User: What chemical problem does this site on phosphoribosyl-dephospho-CoA transferase from Gammaproteobacteria pose for an antibody?

Reply: Its helices and loops mix prolines, tryptophans and small alanines with charged side chains. A binder has to cover the nonpolar surfaces while finding partners for any polar groups it buries. All structures and outcomes here come from computation, with no affinity measured.

User: These are the starting sequences.

Target: MTQPPVQVALQLSQQPWPWSWGITGSTGYALATGIPVIHADSDLDLLIRAPQPLSPDAFAAWQAQLSRALCRADTQVDTPEGGFALAEWLRDGKTLLKTRRGPRLVTDPWHREA

Antibody Fv: VH: EVQLQESGPSLVKPSQTLSLTCSVTGDSITNTYWNWIRKFPGNKLEYMGYIIFEEYTAYSPSLKSRISITRDTSKNQHYLQLNSVTSEDTATYYCASKNFRTPKGLEYWGQGTTLTVSS VL: DIVMTQSHKFMSTSVGHRVSITCKASQDIIHILAWYQQKPGQSPKLLIYWADNRDTGVPDRFTGSGSGTDFTLTISNVQSEDLADYFCQQSFLDPFTFGGGTKLEIK

Here is the predicted structure of the unmutated complex.
Amino acid sequence: MTQPPVQVALQLSQQPWPWSWGITGSTGYALATGIPVIHADSDLDLLIRAPQPLSPDAFAAWQAQLSRALCRADTQVDTPEGGFALAEWLRDGKTLLKTRRGPRLVTDPWHREA
Amino acid sequence: EVQLQESGPSLVKPSQTLSLTCSVTGDSITNTYWNWIRKFPGNKLEYMGYIIFEEYTAYSPSLKSRISITRDTSKNQHYLQLNSVTSEDTATYYCASKNFRTPKGLEYWGQGTTLTVSS
Amino acid sequence: DIVMTQSHKFMSTSVGHRVSITCKASQDIIHILAWYQQKPGQSPKLLIYWADNRDTGVPDRFTGSGSGTDFTLTISNVQSEDLADYFCQQSFLDPFTFGGGTKLEIK
């Protein structure tokens, strides 16, 4: 596969990132099914599983590498409390956490509500 | 501008508990790693551990049974407690901060405080 | 734990020369590596983050390079004020760890 999203995903897969992660969206669908829906300007959608806070240096390094990538890439991070957009959190110091009870603006995505 | 300053005793007896305070001025301590590093007489550095957010801590495994890092946001302070000290804990102790949103390392350091463990 | 090894504890050079300080990680840390300078009587100071990014105010003569397990800090046109201990440090995985340090002396 020579399409940009697949090339970016292959590069990430060759690096020993310290968390579980996967590919979602149309690129993930195409890879899982073999149906050729990826094209040159497709976005890469990524998911990181983060059951506890991880090294922010590693999160920022991941995001910085993607900002230089051949295609647009979006990373969601899943915590026990919900999911959030990595780029938003790193940019703003706060993010909209998608919880089971709806979206909530947070600074600490791992903070448990009492 | 962020400024950090360590305070605490300069001499502690073996088996006692070392307690150090890092006072922060010039900015908020939210969204920052609060770190303790020490430098031994042989010029080696050890990253002792850090606290982030409310109470998430990570410690060097060699210290894990003896170390506690805590913070008090109302006083803009964070603390190091090291139990059961020996002469091997003689070192200069630094507090340092790292903003987790920027990809930089430990950007601000205190001046350091020298602790001697002696009978 | 990730062991960071600086193979030269001590290096000597002269003003105007070039020196390279090496750092080897016990496992692949991608590029999540920083370099610190500690001058006599001072606290450590951040020089380089993520292997090759200079911190604000660091002179251009300091250059970081490398990825994976092998990293280098190069000081070109060495100045007398570069007399210091230099430490690499990984922040890829807890616990974060420093290299053993390299003392640079200026003749």
């Amino acid at each position: 596969m020579t399409q940009p999203p697949v090339q970016v995903a292959l590069q990430l897969s060759q690096q020993p990132w310290p968390w579980s992660w996967g590919i979602t969206g149309s690129t993930g669908y195409a890879l899982a099914t073999g149906i050729p829906v990826i094209h040159a300007d497709s976005d890469l959608d990524l998911l990181i599983r983060a059951p506890q806070p991880l090294s922010p240096d590693a999160f920022a390094a991941w995001q910085a590498q993607l900002s230089r990538a051949l295609c647009r890439a979006d990373t969601q991070v899943d915590t026990p409390e919900g999911g959030f957009a990595l780029a938003e959190w790193l940019r703003d110091g706060k993010t909209l956490l998608k919880t089971r009870r709806g979206p909530r603006l947070v600074t600490d995505p791992w903070h448990r509500e009492a | 501008e962020v400024q950090l300053q360590e305070s605490g005793p300069s001499l502690v007896k073996p088996s006692q508990t070392l307690s150090l305070t890092c006072s922060v001025t010039g900015d908020s301590i939210t969204n920052t790693y609060w770190n303790w590093i020490r430098k031994f007489p042989g010029n080696k550095l050890e990253y002792m551990g850090y606290i982030i957010f409310e109470e998430y801590t990570a410690y060097s495994p060699s210290l894990k049974s003896r170390i506690s890092i805590t913070r008090d946001t109302s006083k803009n302070q964070h603390y190091l407690q090291l139990n059961s000290v020996t002469s091997e804990d003689t070192a200069t102790y630094y507090c340092a901060s790292k903003n987790f949103r920027t990809p930089k390392g430990l950007e601000y350091w205190g001046q350091g405080t020298t602790l001697t463990v002696s009978s | 734990d990730i062991v960071m090894t600086q193979s030269h504890k001590f290096m000597s050079t002269s003003v105007g020369h070039r020196v390279s300080i090496t750092c080897k990680a016990s496992q692949d840390i991608i590029h999540i590596l920083a370099w610190y300078q500690q001058k006599p009587g001072q606290s450590p100071k951040l020089l380089i983050y993520w292997a090759d990014n200079r911190d604000t105010g660091v002179p251009d003569r300091f250059t970081g390079s490398g990825s994976g397990t092998d990293f280098t800090l190069t000081i070109s046109n060495v100045q007398s004020e570069d007399l210091a201990d230099y430490f690499c440090q990984q922040s890829f995985l807890d616990p974060f760890t420093f290299g053993g340090g390299t003392k640079l002396e200026i003749k």

Reply: Numbering is sequential along each chain. Antibody residues are marked heavy-chain or light-chain, and unmarked residues are the target's. Each trial is compared with the working design, the best so far.

User: The first trial is heavy-chain F53I + light-chain D28E. The phenylalanine touches Pro53, Trp89, Asp108 and Trp110, and the aspartate touches Pro16. What happens?

Reply: Computed binding goes down. The glutamate keeps Pro16, but the isoleucine loses Pro53 and Trp89, perhaps lacking the ring's reach.

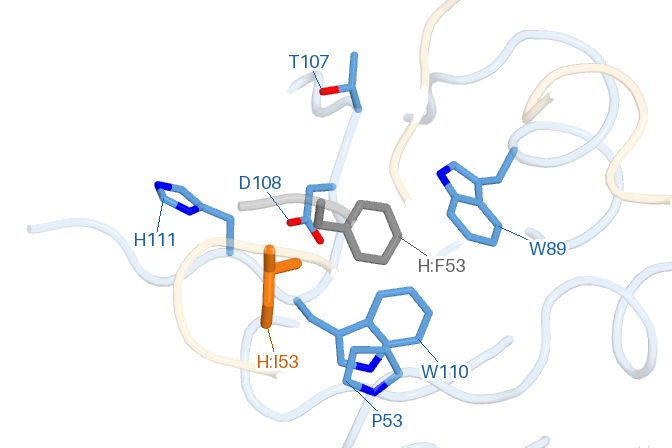
Heavy-chain F53I near Pro53, Trp89 and Trp110, with the old side chain gray, the new one orange and target residues blue. In every panel, a dashed line is a polar contact in that particular model; some don't hold up in repeat predictions, and the text doesn't count them.

User: What about heavy-chain Y33F + light-chain I30L? The tyrosine rests on Pro56, the isoleucine on Gln15, Pro16 and Trp17.

Reply: The pair is predicted to diminish binding. Both replacements keep those partners, but contacts with Trp110, Asp57 and Ser55 vanish elsewhere, suggesting a subtle shift in fit.

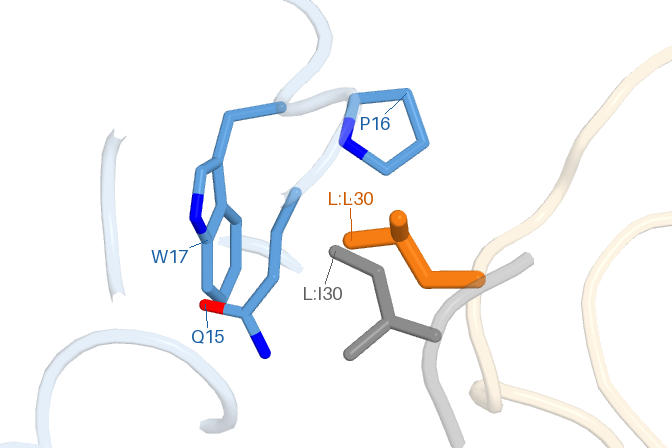
Light-chain I30L beside Gln15, Pro16 and Trp17.

User: And heavy-chain F100L + light-chain S91H? The phenylalanine meets Pro56 and Trp89, while the serine hydrogen-bonds to Ser55 and Asp57.

Reply: Computed binding is about level, so neither is kept. Leucine and histidine preserve those interactions, which may explain the tolerance.

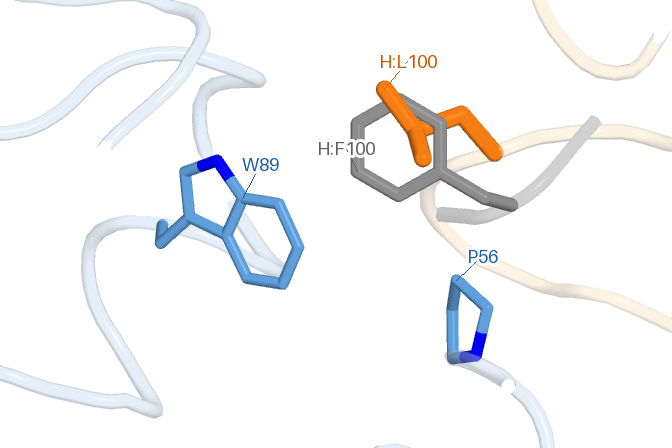
Heavy-chain F100L with Pro56 and Trp89.

User: Light-chain Phe92 lies against Pro18. How does F92Y fare?

Reply: It is predicted to boost binding and joins the working design. The ring stays on Pro18 and gains a hydrogen bond to the Pro16 backbone. The added hydroxyl probably supplies a polar anchor without sacrificing packing.

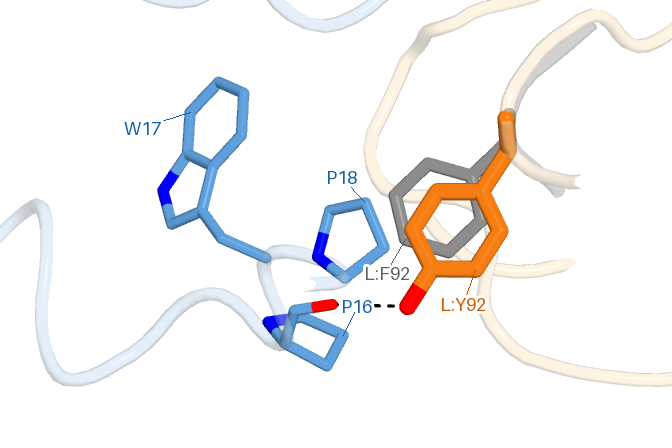
Light-chain F92Y beside Pro16, Trp17 and Pro18.

User: Next is heavy-chain F100L + light-chain I32V. The phenylalanine now touches Trp89 and Gly93, and the isoleucine touches Asp57, Ala58 and Ala61.

Reply: Predicted binding hardly moves, and the working design stays. Leucine sits on Pro56 instead, and the shorter valine loses Ala61. New heavy-chain contacts with Leu90 and Asp92 may compensate.

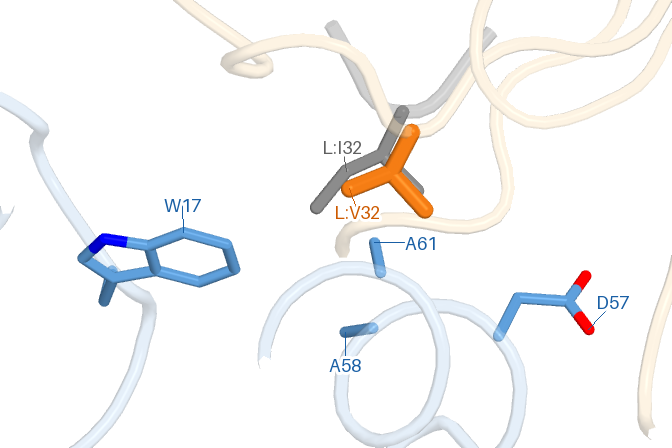
Light-chain I32V near Asp57, Ala58 and Ala61.

User: Heavy-chain Pro103, in CDR-H3, rests on Ala60. What does P103V do?

Reply: It scores below the working design, although valine keeps Ala60 and adds Pro56 and Asp57. The contacts don't explain this; proline's rigid backbone may help shape the loop.

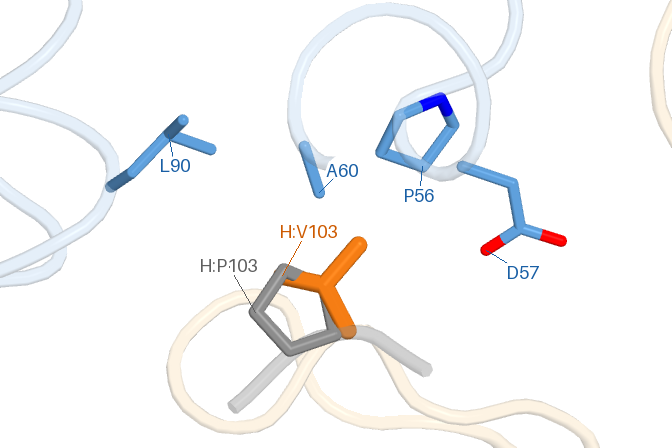
Heavy-chain P103V near Pro56, Asp57 and Ala60.

User: What of heavy-chain F100I + light-chain I32L, replacing the ring on Trp89 and Gly93 and the side chain on Asp57, Ala58 and Ala61?

Reply: This version is predicted to bind worse. The new isoleucine touches only Leu90, and the leucine loses Asp57. Hydrogen bonds form elsewhere, but packing on Ala60, Asp108 and Trp110 disappears and may outweigh them.

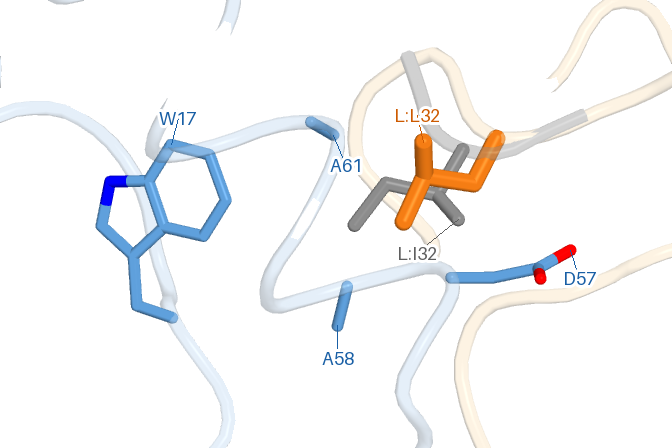
Light-chain I32L with Asp57, Ala58 and Ala61.

User: Consider heavy-chain Y33V + F53Y. The tyrosine covers Pro56, and the phenylalanine meets Trp89, Thr107, Asp108 and Trp110.

Reply: They score about even with the working design and are set aside. Valine only grazes Pro56, while the new tyrosine trades Thr107 for Pro53. A loss and a gain could be cancelling.

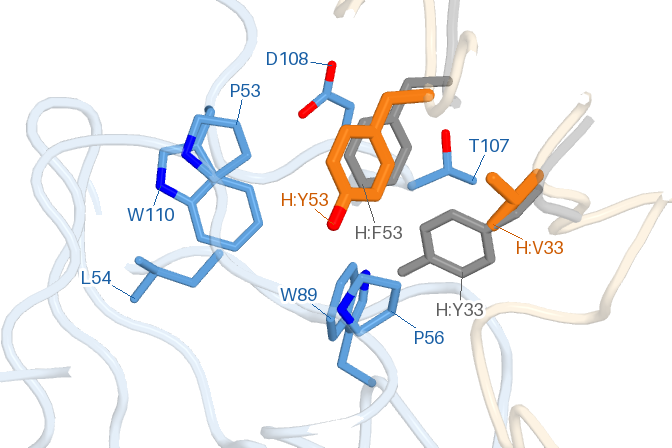
Heavy-chain Y33V + F53Y near Pro53, Pro56, Trp89 and Trp110.

User: How about heavy-chain Y56R + light-chain F96Y? The old rings touch Pro53 and Ser55, respectively.

Reply: Computed binding goes up, and both substitutions carry forward. Arginine keeps Pro53 and forms a salt bridge with Asp108, while the new tyrosine hydrogen-bonds to Ser55. Heavy-chain Tyr33 also gains a hydrogen bond to Asp57. Better polar pairing probably helps, though the credit can't be divided.

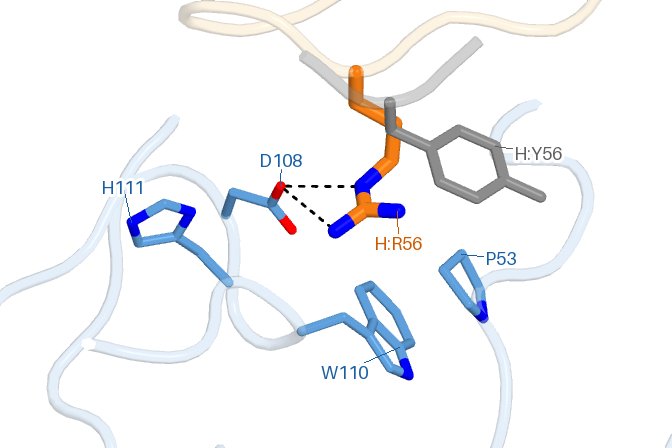
Heavy-chain Y56R beside Pro53 and Asp108.

User: Now light-chain I30R + Y92L. The isoleucine lies along Gln15, Pro16 and Trp17, and the tyrosine holds the Pro16 backbone and Pro18.

Reply: The design is predicted to bind far worse. Arginine keeps the old partners and adds a hydrogen bond to Gln65, but leucine scarcely reaches the target. Losing the tyrosine's anchor is a likely cause.

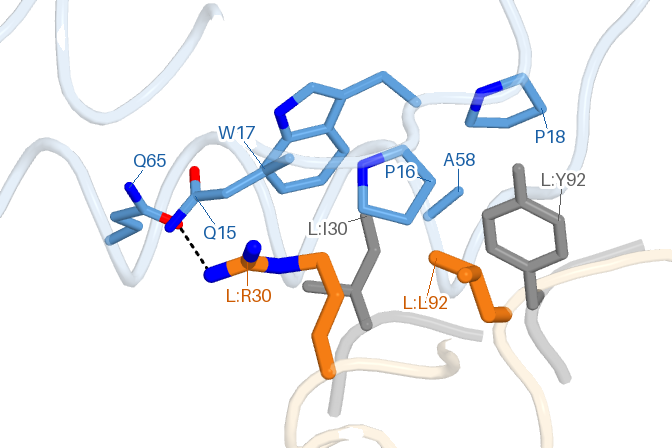
Light-chain I30R + Y92L near Pro16, Pro18 and Gln65.

User: What follows from heavy-chain R101I + light-chain L93Y? The arginine contacts Leu90, Asp92 and Gly93, and the leucine contacts Pro18.

Reply: Computed binding goes down sharply. The new tyrosine keeps Pro18 and bonds to the Pro16 backbone, but isoleucine loses Asp92. Heavy-chain packing on Asp57 and Asp108 also slips, so the cost may be spread across the interface.

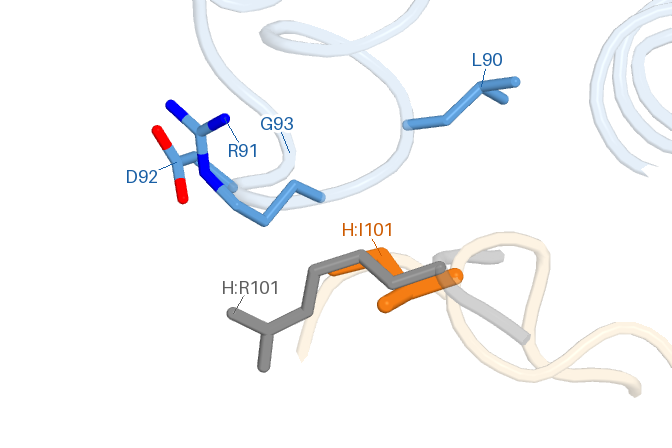
Heavy-chain R101I beside Leu90, Asp92 and Gly93.

User: And light-chain D28E + I32T? The aspartate touches Pro16, and the isoleucine now covers Ala58 and Ala61.

Reply: That scores far below the working design. Glutamate retains Pro16, but threonine only brushes Asp57 and Ala61, and heavy-chain Tyr33 loses its bond to Asp57. A small polar side chain probably covers the alanines' methyl groups poorly.

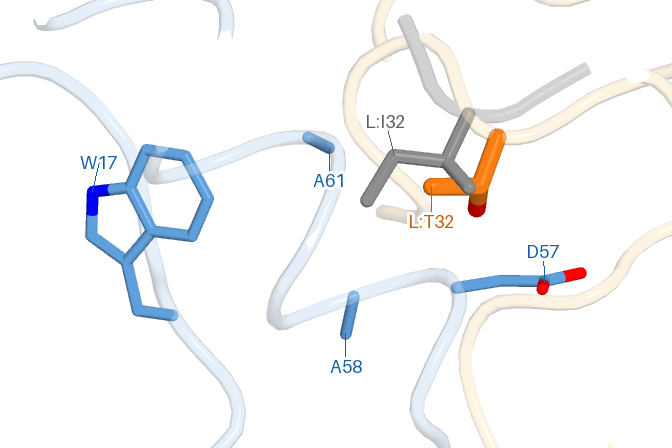
Light-chain I32T near Asp57, Ala58 and Ala61.

User: Take heavy-chain F100V + light-chain I32E. The phenylalanine now spans Pro56, Trp89, Leu90 and Gly93, with the isoleucine on those two alanines.

Reply: Together they are predicted to diminish binding greatly. Valine makes little contact. Glutamate hydrogen-bonds to the Ala61 backbone but brings its negative charge close to Asp57. Repulsion and lost packing may both contribute.

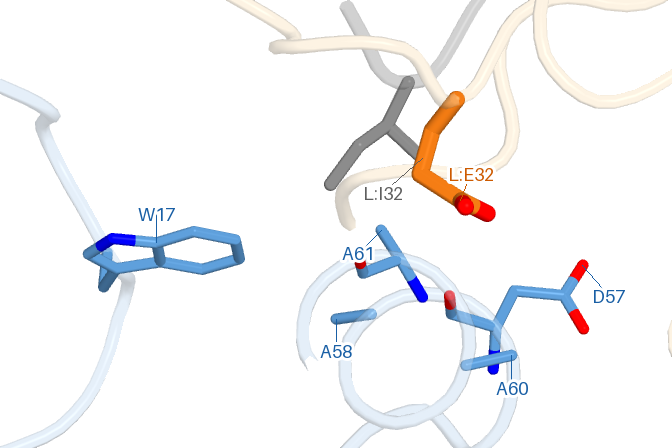
Light-chain I32E near Asp57 and Ala61.

User: What about heavy-chain R56H + light-chain Y96R? The arginine touches Pro53 and pairs with Asp108, and the tyrosine bonds to Ser55.

Reply: This design is predicted to bind worse. Histidine keeps Pro53 but offers Asp108 only a hydrogen bond. The new arginine keeps Ser55 and forms a salt bridge with Asp57. That may be a poor trade, since heavy-chain Lys98 already pairs with Asp57.

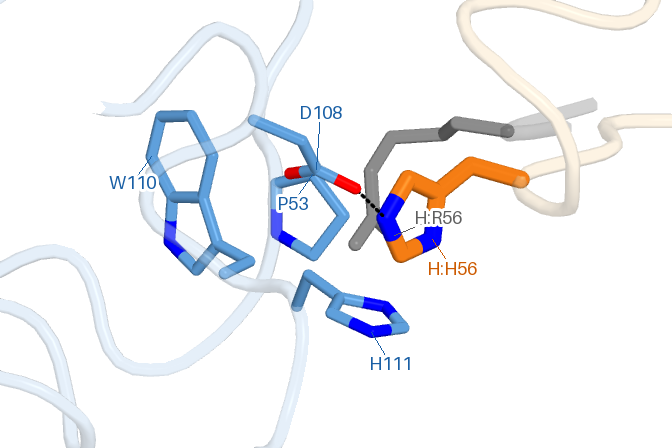
Heavy-chain R56H beside Pro53 and Asp108.

User: Heavy-chain Lys98 packs against Asp57 as well as forming that salt bridge. What does K98H change?

Reply: Computed binding stays much the same, and lysine remains. Histidine hydrogen-bonds to Asp57, suggesting that a polar partner can suffice here without a full charge.

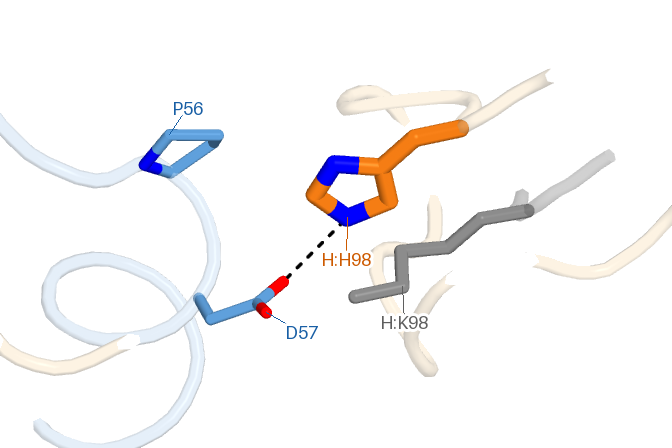
Heavy-chain K98H with Pro56 and Asp57.

User: Next comes heavy-chain R101S + light-chain Y92N, replacing the arginine on Leu90, Asp92 and Gly93 and the tyrosine on Pro16 and Pro18.

Reply: The pair scores below the working design. Serine finds backbone hydrogen bonds at Leu90 and Arg91, but asparagine hardly meets the target. It seems too short to do the tyrosine's job.

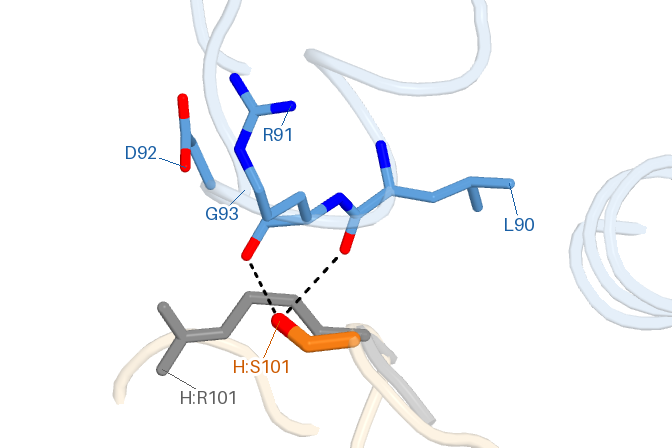
Heavy-chain R101S near Leu90 and Arg91.

User: And heavy-chain R101Y + light-chain Y96K, changing that same arginine and the tyrosine bonded to Ser55?

Reply: There is no clear change in predicted binding, so neither is adopted. The new tyrosine rests on Arg91. Lysine bonds to Ser55 and pairs with Asp57, but light-chain Ser91 loses its hydrogen bonds to both, perhaps offsetting the gain.

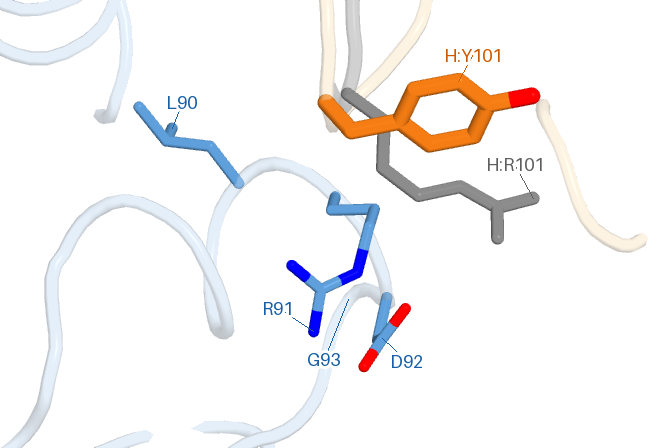
Heavy-chain R101Y beside Leu90, Arg91 and Asp92.

User: How does heavy-chain E54S + F100L fare? The glutamate has no stable contact, and the phenylalanine touches Pro56, Trp89, Leu90 and Gly93.

Reply: It is predicted to bind better and becomes the working design. Serine settles against Thr107 and Asp108, leucine keeps Pro56 and Leu90, and heavy-chain Asn31 bonds to the Arg91 backbone. Removing a negative charge near Asp108 plausibly helps, since earlier pairs containing F100L score level, but neither substitution is tested alone.

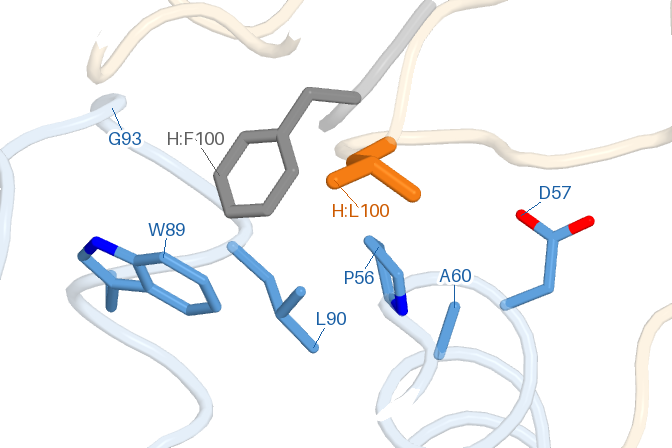
Heavy-chain F100L near Pro56, Trp89 and Leu90.

User: Which design is best overall?

Reply: This last one, with heavy-chain E54S + Y56R + F100L and light-chain F92Y + F96Y. It scores far above the start, and its interface is predicted with confidence.

Final design: VH: EVQLQESGPSLVKPSQTLSLTCSVTGDSITNTYWNWIRKFPGNKLEYMGYIIFSERTAYSPSLKSRISITRDTSKNQHYLQLNSVTSEDTATYYCASKNLRTPKGLEYWGQGTTLTVSS VL: DIVMTQSHKFMSTSVGHRVSITCKASQDIIHILAWYQQKPGQSPKLLIYWADNRDTGVPDRFTGSGSGTDFTLTISNVQSEDLADYFCQQSYLDPYTFGGGTKLEIK

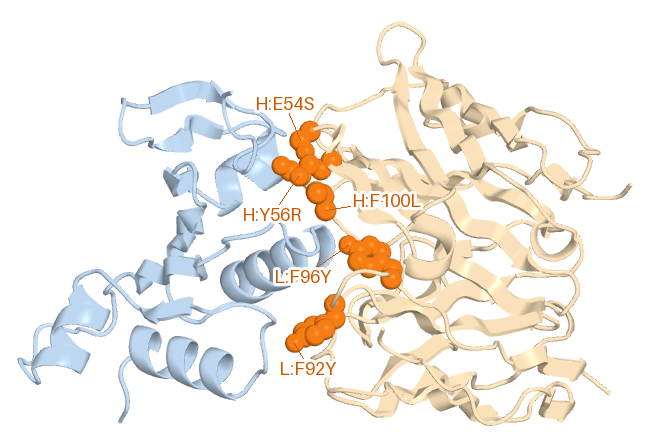
The final complex, with the target pale blue, the antibody pale orange and side chains that differ from the start as orange spheres.

User: So what does this target want from a binder?

Reply: The predictions favor nonpolar packing with well-placed polar partners. The clearest case is light-chain Tyr92, which covers Pro18 and bonds to the Pro16 backbone. From paired substitutions, they also favor heavy-chain Arg56 and a small, neutral heavy-chain Ser54 by Asp108, with light-chain Tyr96 on Ser55. Asp57 is held by hydrogen-bond donors: heavy-chain Tyr33 and Lys98, and light-chain Ser91.

For packing, they favor an aromatic ring at heavy-chain 53 on Trp89, leucine or phenylalanine at heavy-chain 100 near Pro56, and proline at heavy-chain 103. Light-chain Ile30 suits the Gln15 to Trp17 loop, and isoleucine or valine at light-chain 32 suits the helix around Ala58.

They disfavor designs with polar or acidic residues at light-chain 32, smaller nonaromatic ones at light-chain 92, or valine or isoleucine at heavy-chain 100, though each is seen only alongside another substitution. An extra hydrogen bond or salt bridge often fails to raise predicted binding when established contacts are lost with it.